Student: The target is a SigE family RNA polymerase sigma factor from Arsenicicoccus dermatophilus: MITDLATHEAADARAPGRPTGPPDFAAFYAEQSDGLVRLAYLLLGDAEAARDCAQDALTGVYGRWRRFGGYGQALAYTRASVVNRSRDQLRRRQTESRHAPTLQTDALRTAVGGDPSGQVAERSSLWPLLRRLPDRQREVLVLRYWLDLPEREIAETLGVRPGTVKASASRGLATLNRLVQQGESR

The starting design is a 66-residue minibinder: NEKIRIAFVELMLTFLLFKEIIKFEIEETGDIEPLIEELKRAVKQLSRYKSKLKRVEEEEEEEEEE

Where do they meet?

Tutor: Binder helix 1 lies along a largely hydrophobic target surface including Leu42, Leu126, Tyr145, Trp146 and Leu176. Helix 2 reaches the target's Arg38, Trp146 and Asp148. Nothing here is measured: structures and outcomes all come from computational prediction. Each step mutates the template, our best binder so far.

Student: What does R5Q+E20F+E64S do?

Tutor: It is predicted to be severely damaging. In helix 1, Arg5 grazes the target's Asn177 and Gln181, and Glu20 rests on its Leu126; Glu64 has no steady contact. The variant cannot be placed confidently, so the cause is unclear.

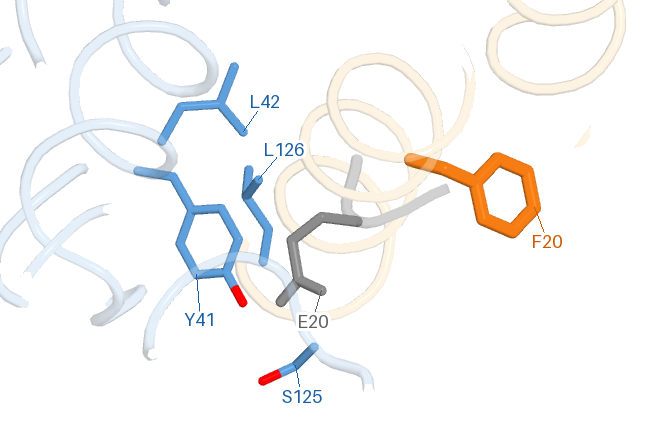
E20F, overlaid on the template's pose near target Tyr41 and Leu126, with the old side chain gray, the new orange and target residues blue. Only one of the repeated predictions is pictured each time, with dashes for its possible hydrogen bonds; some don't hold up in repeat predictions, and the text doesn't count them.

Student: And R41K+R48M?

Tutor: This pair is predicted to bind more weakly. In helix 2, Arg41 hydrogen-bonds to the target's Trp146 backbone, whereas lysine sits near the like-charged target Arg38. Uncharged Met48 also forfeits Arg48's salt bridge to target Asp148. Either loss could matter.

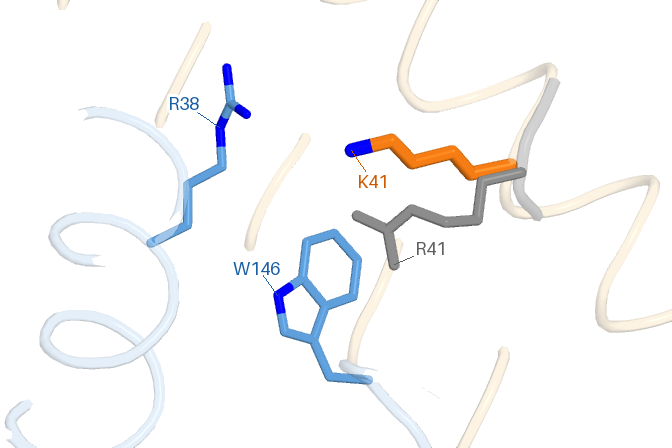
R41K beside target Arg38 and Trp146.

Student: What about I6L+K19P+R41M?

Tutor: The predicted effect is strongly deleterious, with no reliable pose. Ile6 normally touches target Leu173 and Asn177, while Lys19 brushes target Ser124. Proline may disrupt helix 1, and methionine cannot replace Arg41's hydrogen bond, but these effects are inseparable here.

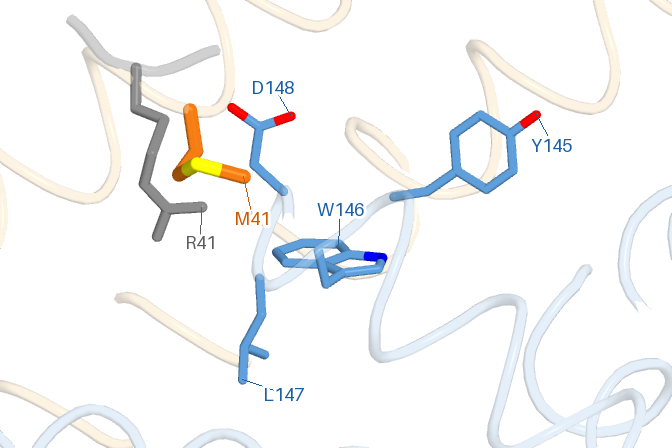
R41M with target Tyr145 through Asp148.

Student: How does E28I fare?

Tutor: It is predicted to bind more tightly and becomes the template. Late in helix 1, Glu28's salt bridge to target Arg51 gives way to isoleucine packing against target Ala47. An exposed ion pair competes with water, so a nonpolar contact is plausibly worth more here.

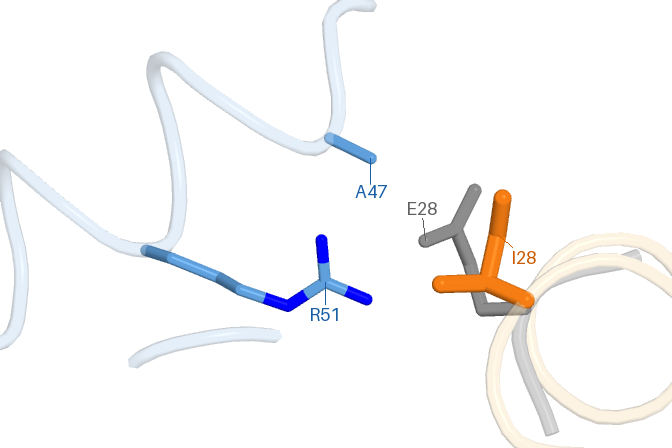
E28I beside target Ala47 and Arg51.

Student: What happens with K23L+F24Y+E60A?

Tutor: Together they are predicted to destabilize the complex. Binder positions 23 and 60 make no steady target contact before or after. Phe24, in helix 1, meets target Val37, Tyr41 and Ala47; tyrosine loses Val37, and its hydroxyl may suit this patch poorly.

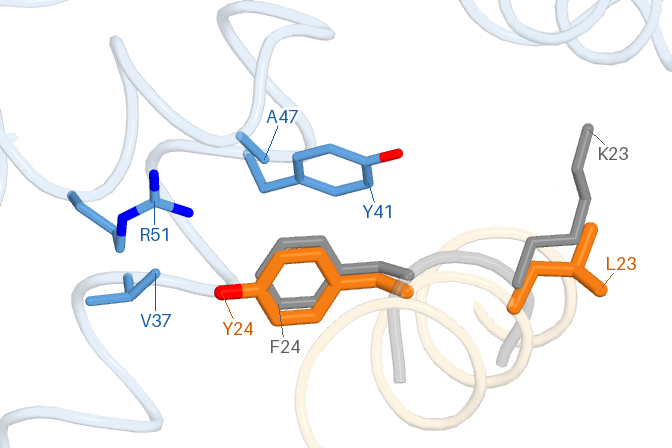
F24Y and K23L with target Val37, Tyr41, Ala47 and Arg51.

Student: And M12F+L17Y+E20I?

Tutor: Binding is predicted to be much weaker, and the pose is uncertain. In the template, Met12 touches target Val180, Glu20 touches target Leu126 and Trp127, and Leu17 nestles among target Leu42, Leu126, Tyr145 and Trp146. Two new rings may crowd helix 1's binding face.

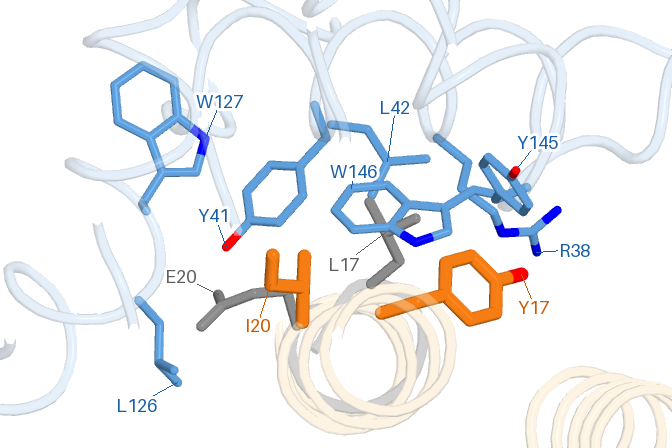
E20I and L17Y near target Leu42, Leu126, Trp127 and Trp146.

Student: What does I6V+F24I+Y49N do?

Tutor: It is predicted to be highly damaging, leaving no trustworthy pose. All three side chains shrink, perhaps thinning the packing of Ile6 on target Leu173, Phe24 on target Tyr41, and helix 2's Tyr49 on target Tyr145.

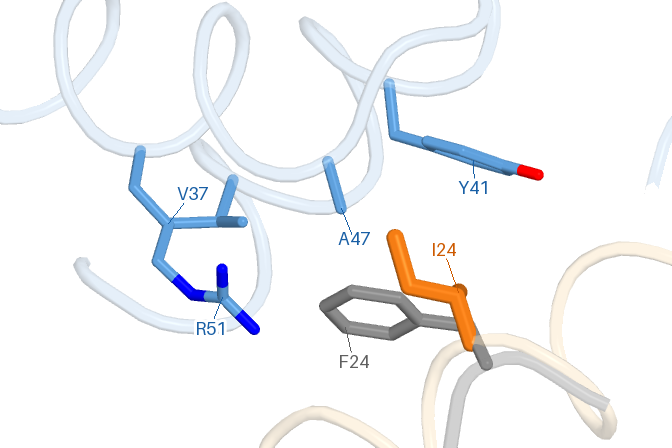
F24I with target Val37, Tyr41 and Ala47.

Student: How about L13I+Y49R?

Tutor: That is predicted to be neutral, and the template stays. Midway along helix 1, Ile13 keeps Leu13's contacts with target Tyr145 and Leu176 but loses Leu141. Arg49 still lies against target Tyr145, though near the positive target Arg144. Gains elsewhere, including a hydrogen bond from Glu20 to target Tyr41, may offset the losses.

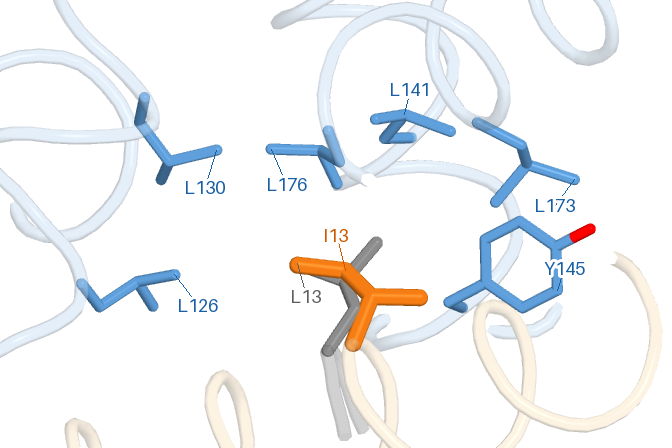
L13I among target Leu141, Tyr145 and Leu176.

Student: And E2R+F24L?

Tutor: The complex is predicted to be greatly destabilized. At the binder's tip, Arg2 loses Glu2's faint contact with target Asn177. Leu24 retains target Tyr41 and Ala47 but trades Val37 for Arg38. A flat ring may fit better, although the charge reversal could contribute.

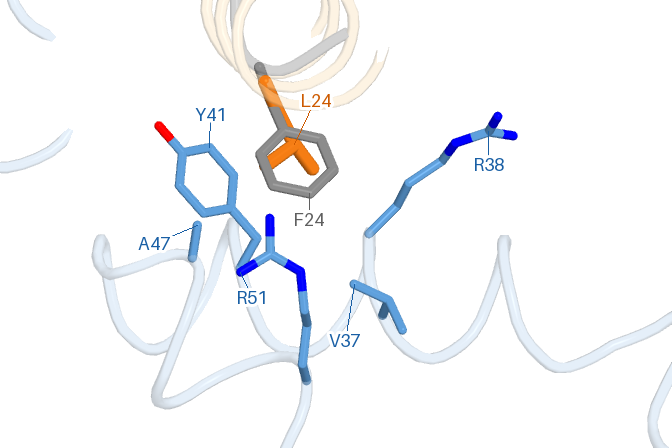
F24L with target Val37, Arg38, Tyr41 and Ala47.

Student: What comes of L13F+E20K+E25Y?

Tutor: Much weaker predicted binding, without a dependable pose. Phenylalanine may overfill Leu13's pocket, lysine reverses the charge beside target Leu126 and Trp127, and tyrosine cannot keep Glu25's salt bridge to target Arg38. None can be singled out.

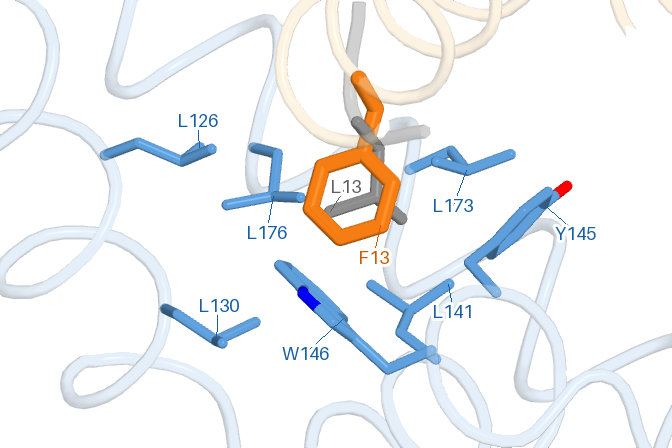
L13F among target Leu141, Tyr145 and Leu176.

Student: What about F24Y+R41K?

Tutor: This is predicted to be strongly deleterious. Tyr24 keeps all three of phenylalanine's target partners this time, so a lost Val37 contact cannot be the general explanation. Lys41 lets go of target Trp146, suggesting that arginine's reach and hydrogen bond matter, and Glu20 slips off target Trp127.

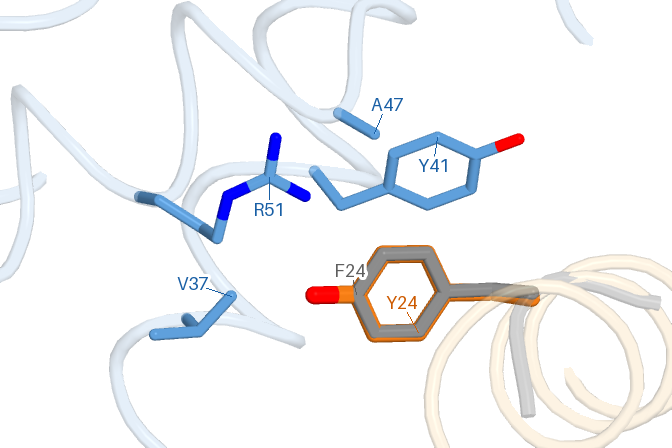
F24Y with target Val37, Tyr41 and Ala47.

Student: And L13M?

Tutor: It is predicted to bind far more weakly, and no convincing pose emerges. Leu13 sits among target Leu141, Tyr145 and Leu176. Methionine is also hydrophobic, but longer and more flexible. Since isoleucine is tolerated alongside Y49R, this pocket seems to prefer a compact, branched shape.

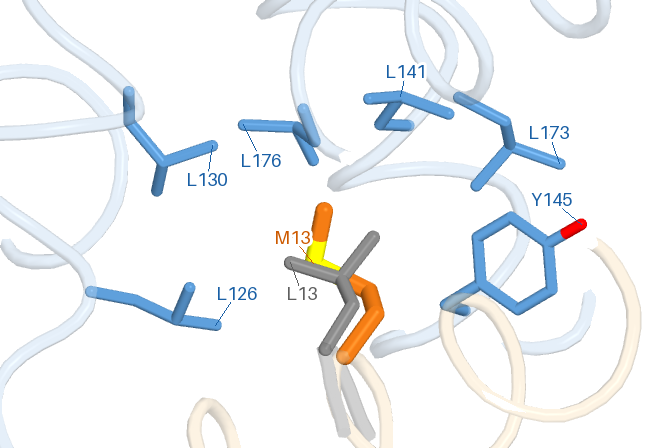
L13M among target Leu141, Tyr145 and Leu176.

Student: How does R5Q+K19R+K40E fare?

Tutor: It is predicted to be advantageous, and all three mutations enter the template. Where Arg5 leans on target Gln181, Gln5 hydrogen-bonds to target Asn177, amide to amide. Arg19 reaches the target's Ser124 backbone, which lysine does not steadily contact. Position 40 stays off the interface, while Glu38 gains a hydrogen bond to target Trp146.

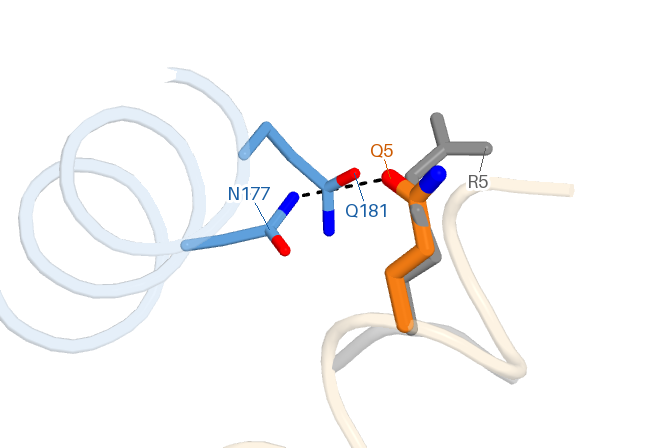
R5Q beside target Asn177 and Gln181.

Student: What does F18L+E25Q+E38K do?

Tutor: It is predicted to destabilize the complex greatly. Leu18 still touches target Trp146, but neutral Gln25 loses the salt bridge to target Arg38. Lys38 engages the target's Trp146 backbone and Asp148, while the binder's Arg41, Arg48 and Tyr49 lose their respective holds on Trp146, Asp148 and Tyr145. The new lysine may displace more than it adds.

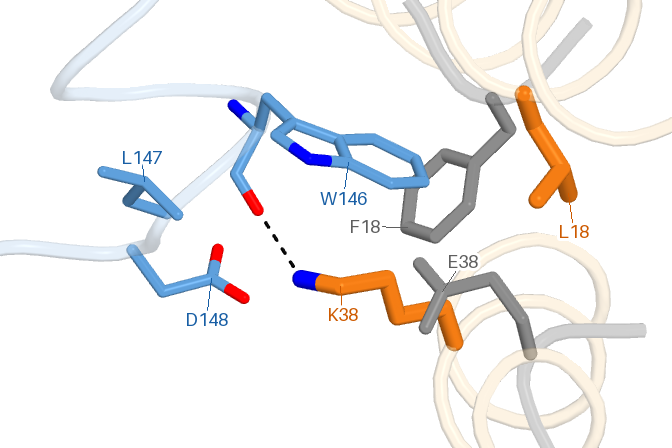
E38K and F18L near target Trp146 and Asp148, with the template overlaid on the new pose.

Student: And Q5R?

Tutor: This reversal is predicted to be severely damaging. Arginine returns to target Gln181 and gives up the hydrogen bond to Asn177; helix 2's contacts also rearrange. That isolates glutamine's value in this template and suggests the first step's trouble lies with its other mutations.

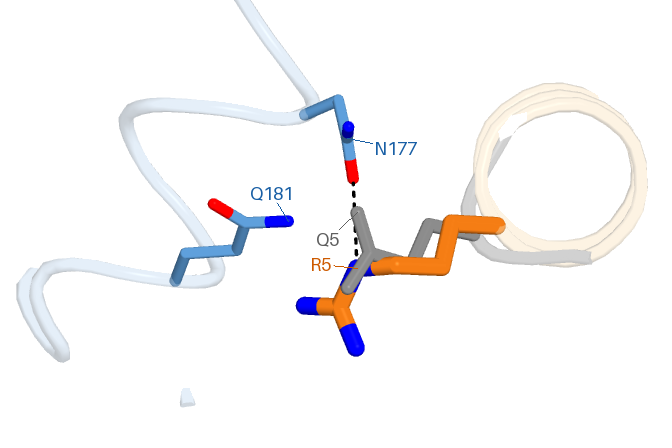
Q5R beside target Asn177 and Gln181.

Student: What about L17A+Q45N+E57I?

Tutor: The variant is predicted to bind much more weakly. Of Leu17's four target partners, alanine keeps only Trp146. Shorter Asn45 hardly reaches target Asp148, which Gln45 lies against, and position 57 remains off the interface. The binder shifts, pulling Met12 off target Val180 and Leu13 off target Leu141, perhaps because its central packing is hollowed out.

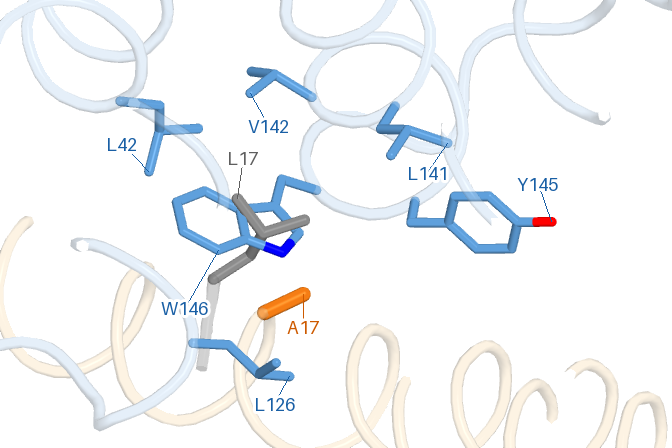
L17A among target Leu42, Leu126, Tyr145 and Trp146.

Student: And P34G+R48K?

Tutor: The pair is predicted to be beneficial and is kept. Lys48 preserves the salt bridge to target Asp148, and Gly34, like proline, only skims target Arg38. Binder Glu37 now pairs with Arg38 and Glu38 packs against it, although binder Asp31 approaches the like-charged target Asp34. Glycine may let helix 2 settle differently, but neither mutation is tested alone.

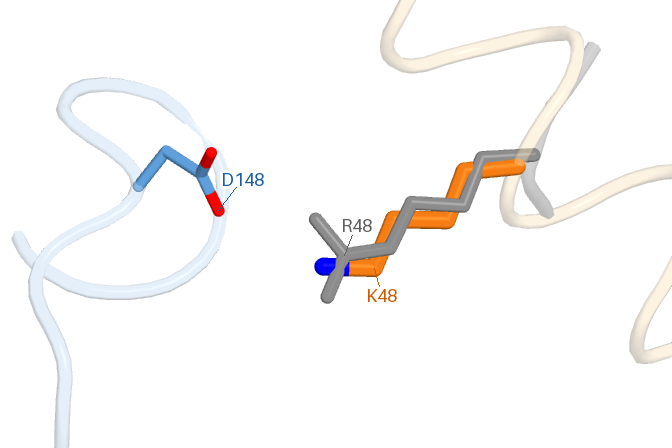
R48K beside target Asp148.

Student: Which design is best overall?

Tutor: That one, combining R5Q+K19R+E28I+P34G+K40E+R48K. It has a confidently modelled interface and is predicted to bind far more tightly than the start: NEKIQIAFVELMLTFLLFREIIKFEIEITGDIEGLIEELERAVKQLSKYKSKLKRVEEEEEEEEEE

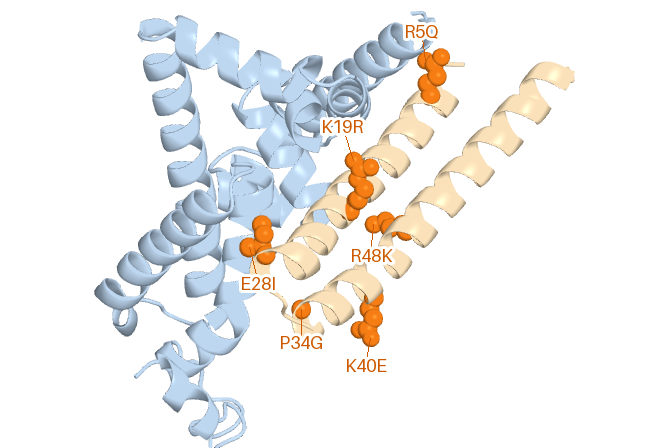
The final complex, target pale blue and binder pale orange, with side chains changed from the start as orange spheres.

Student: So what does this target want from a binder?

Tutor: The predictions favor a well-fitted hydrophobic face on helix 1: branched Leu13 against target Leu141, Tyr145 and Leu176, Leu17 against target Leu42, Leu126 and Trp146, and Phe24 and Ile28 near target Ala47. Around that face, they favor Gln5 for target Asn177, Arg41 for the target's Trp146 backbone, acidic residues at binder positions 25, 37 and 38 for target Arg38, and a positive charge at 48 for target Asp148.

They disfavor methionine at binder position 13 and a return to arginine at 5. On evidence from combined mutations only, they also argue against shrinking or enlarging Leu17, replacing Phe24 or Arg41, and removing the charges that face the target's Arg38 and Asp148.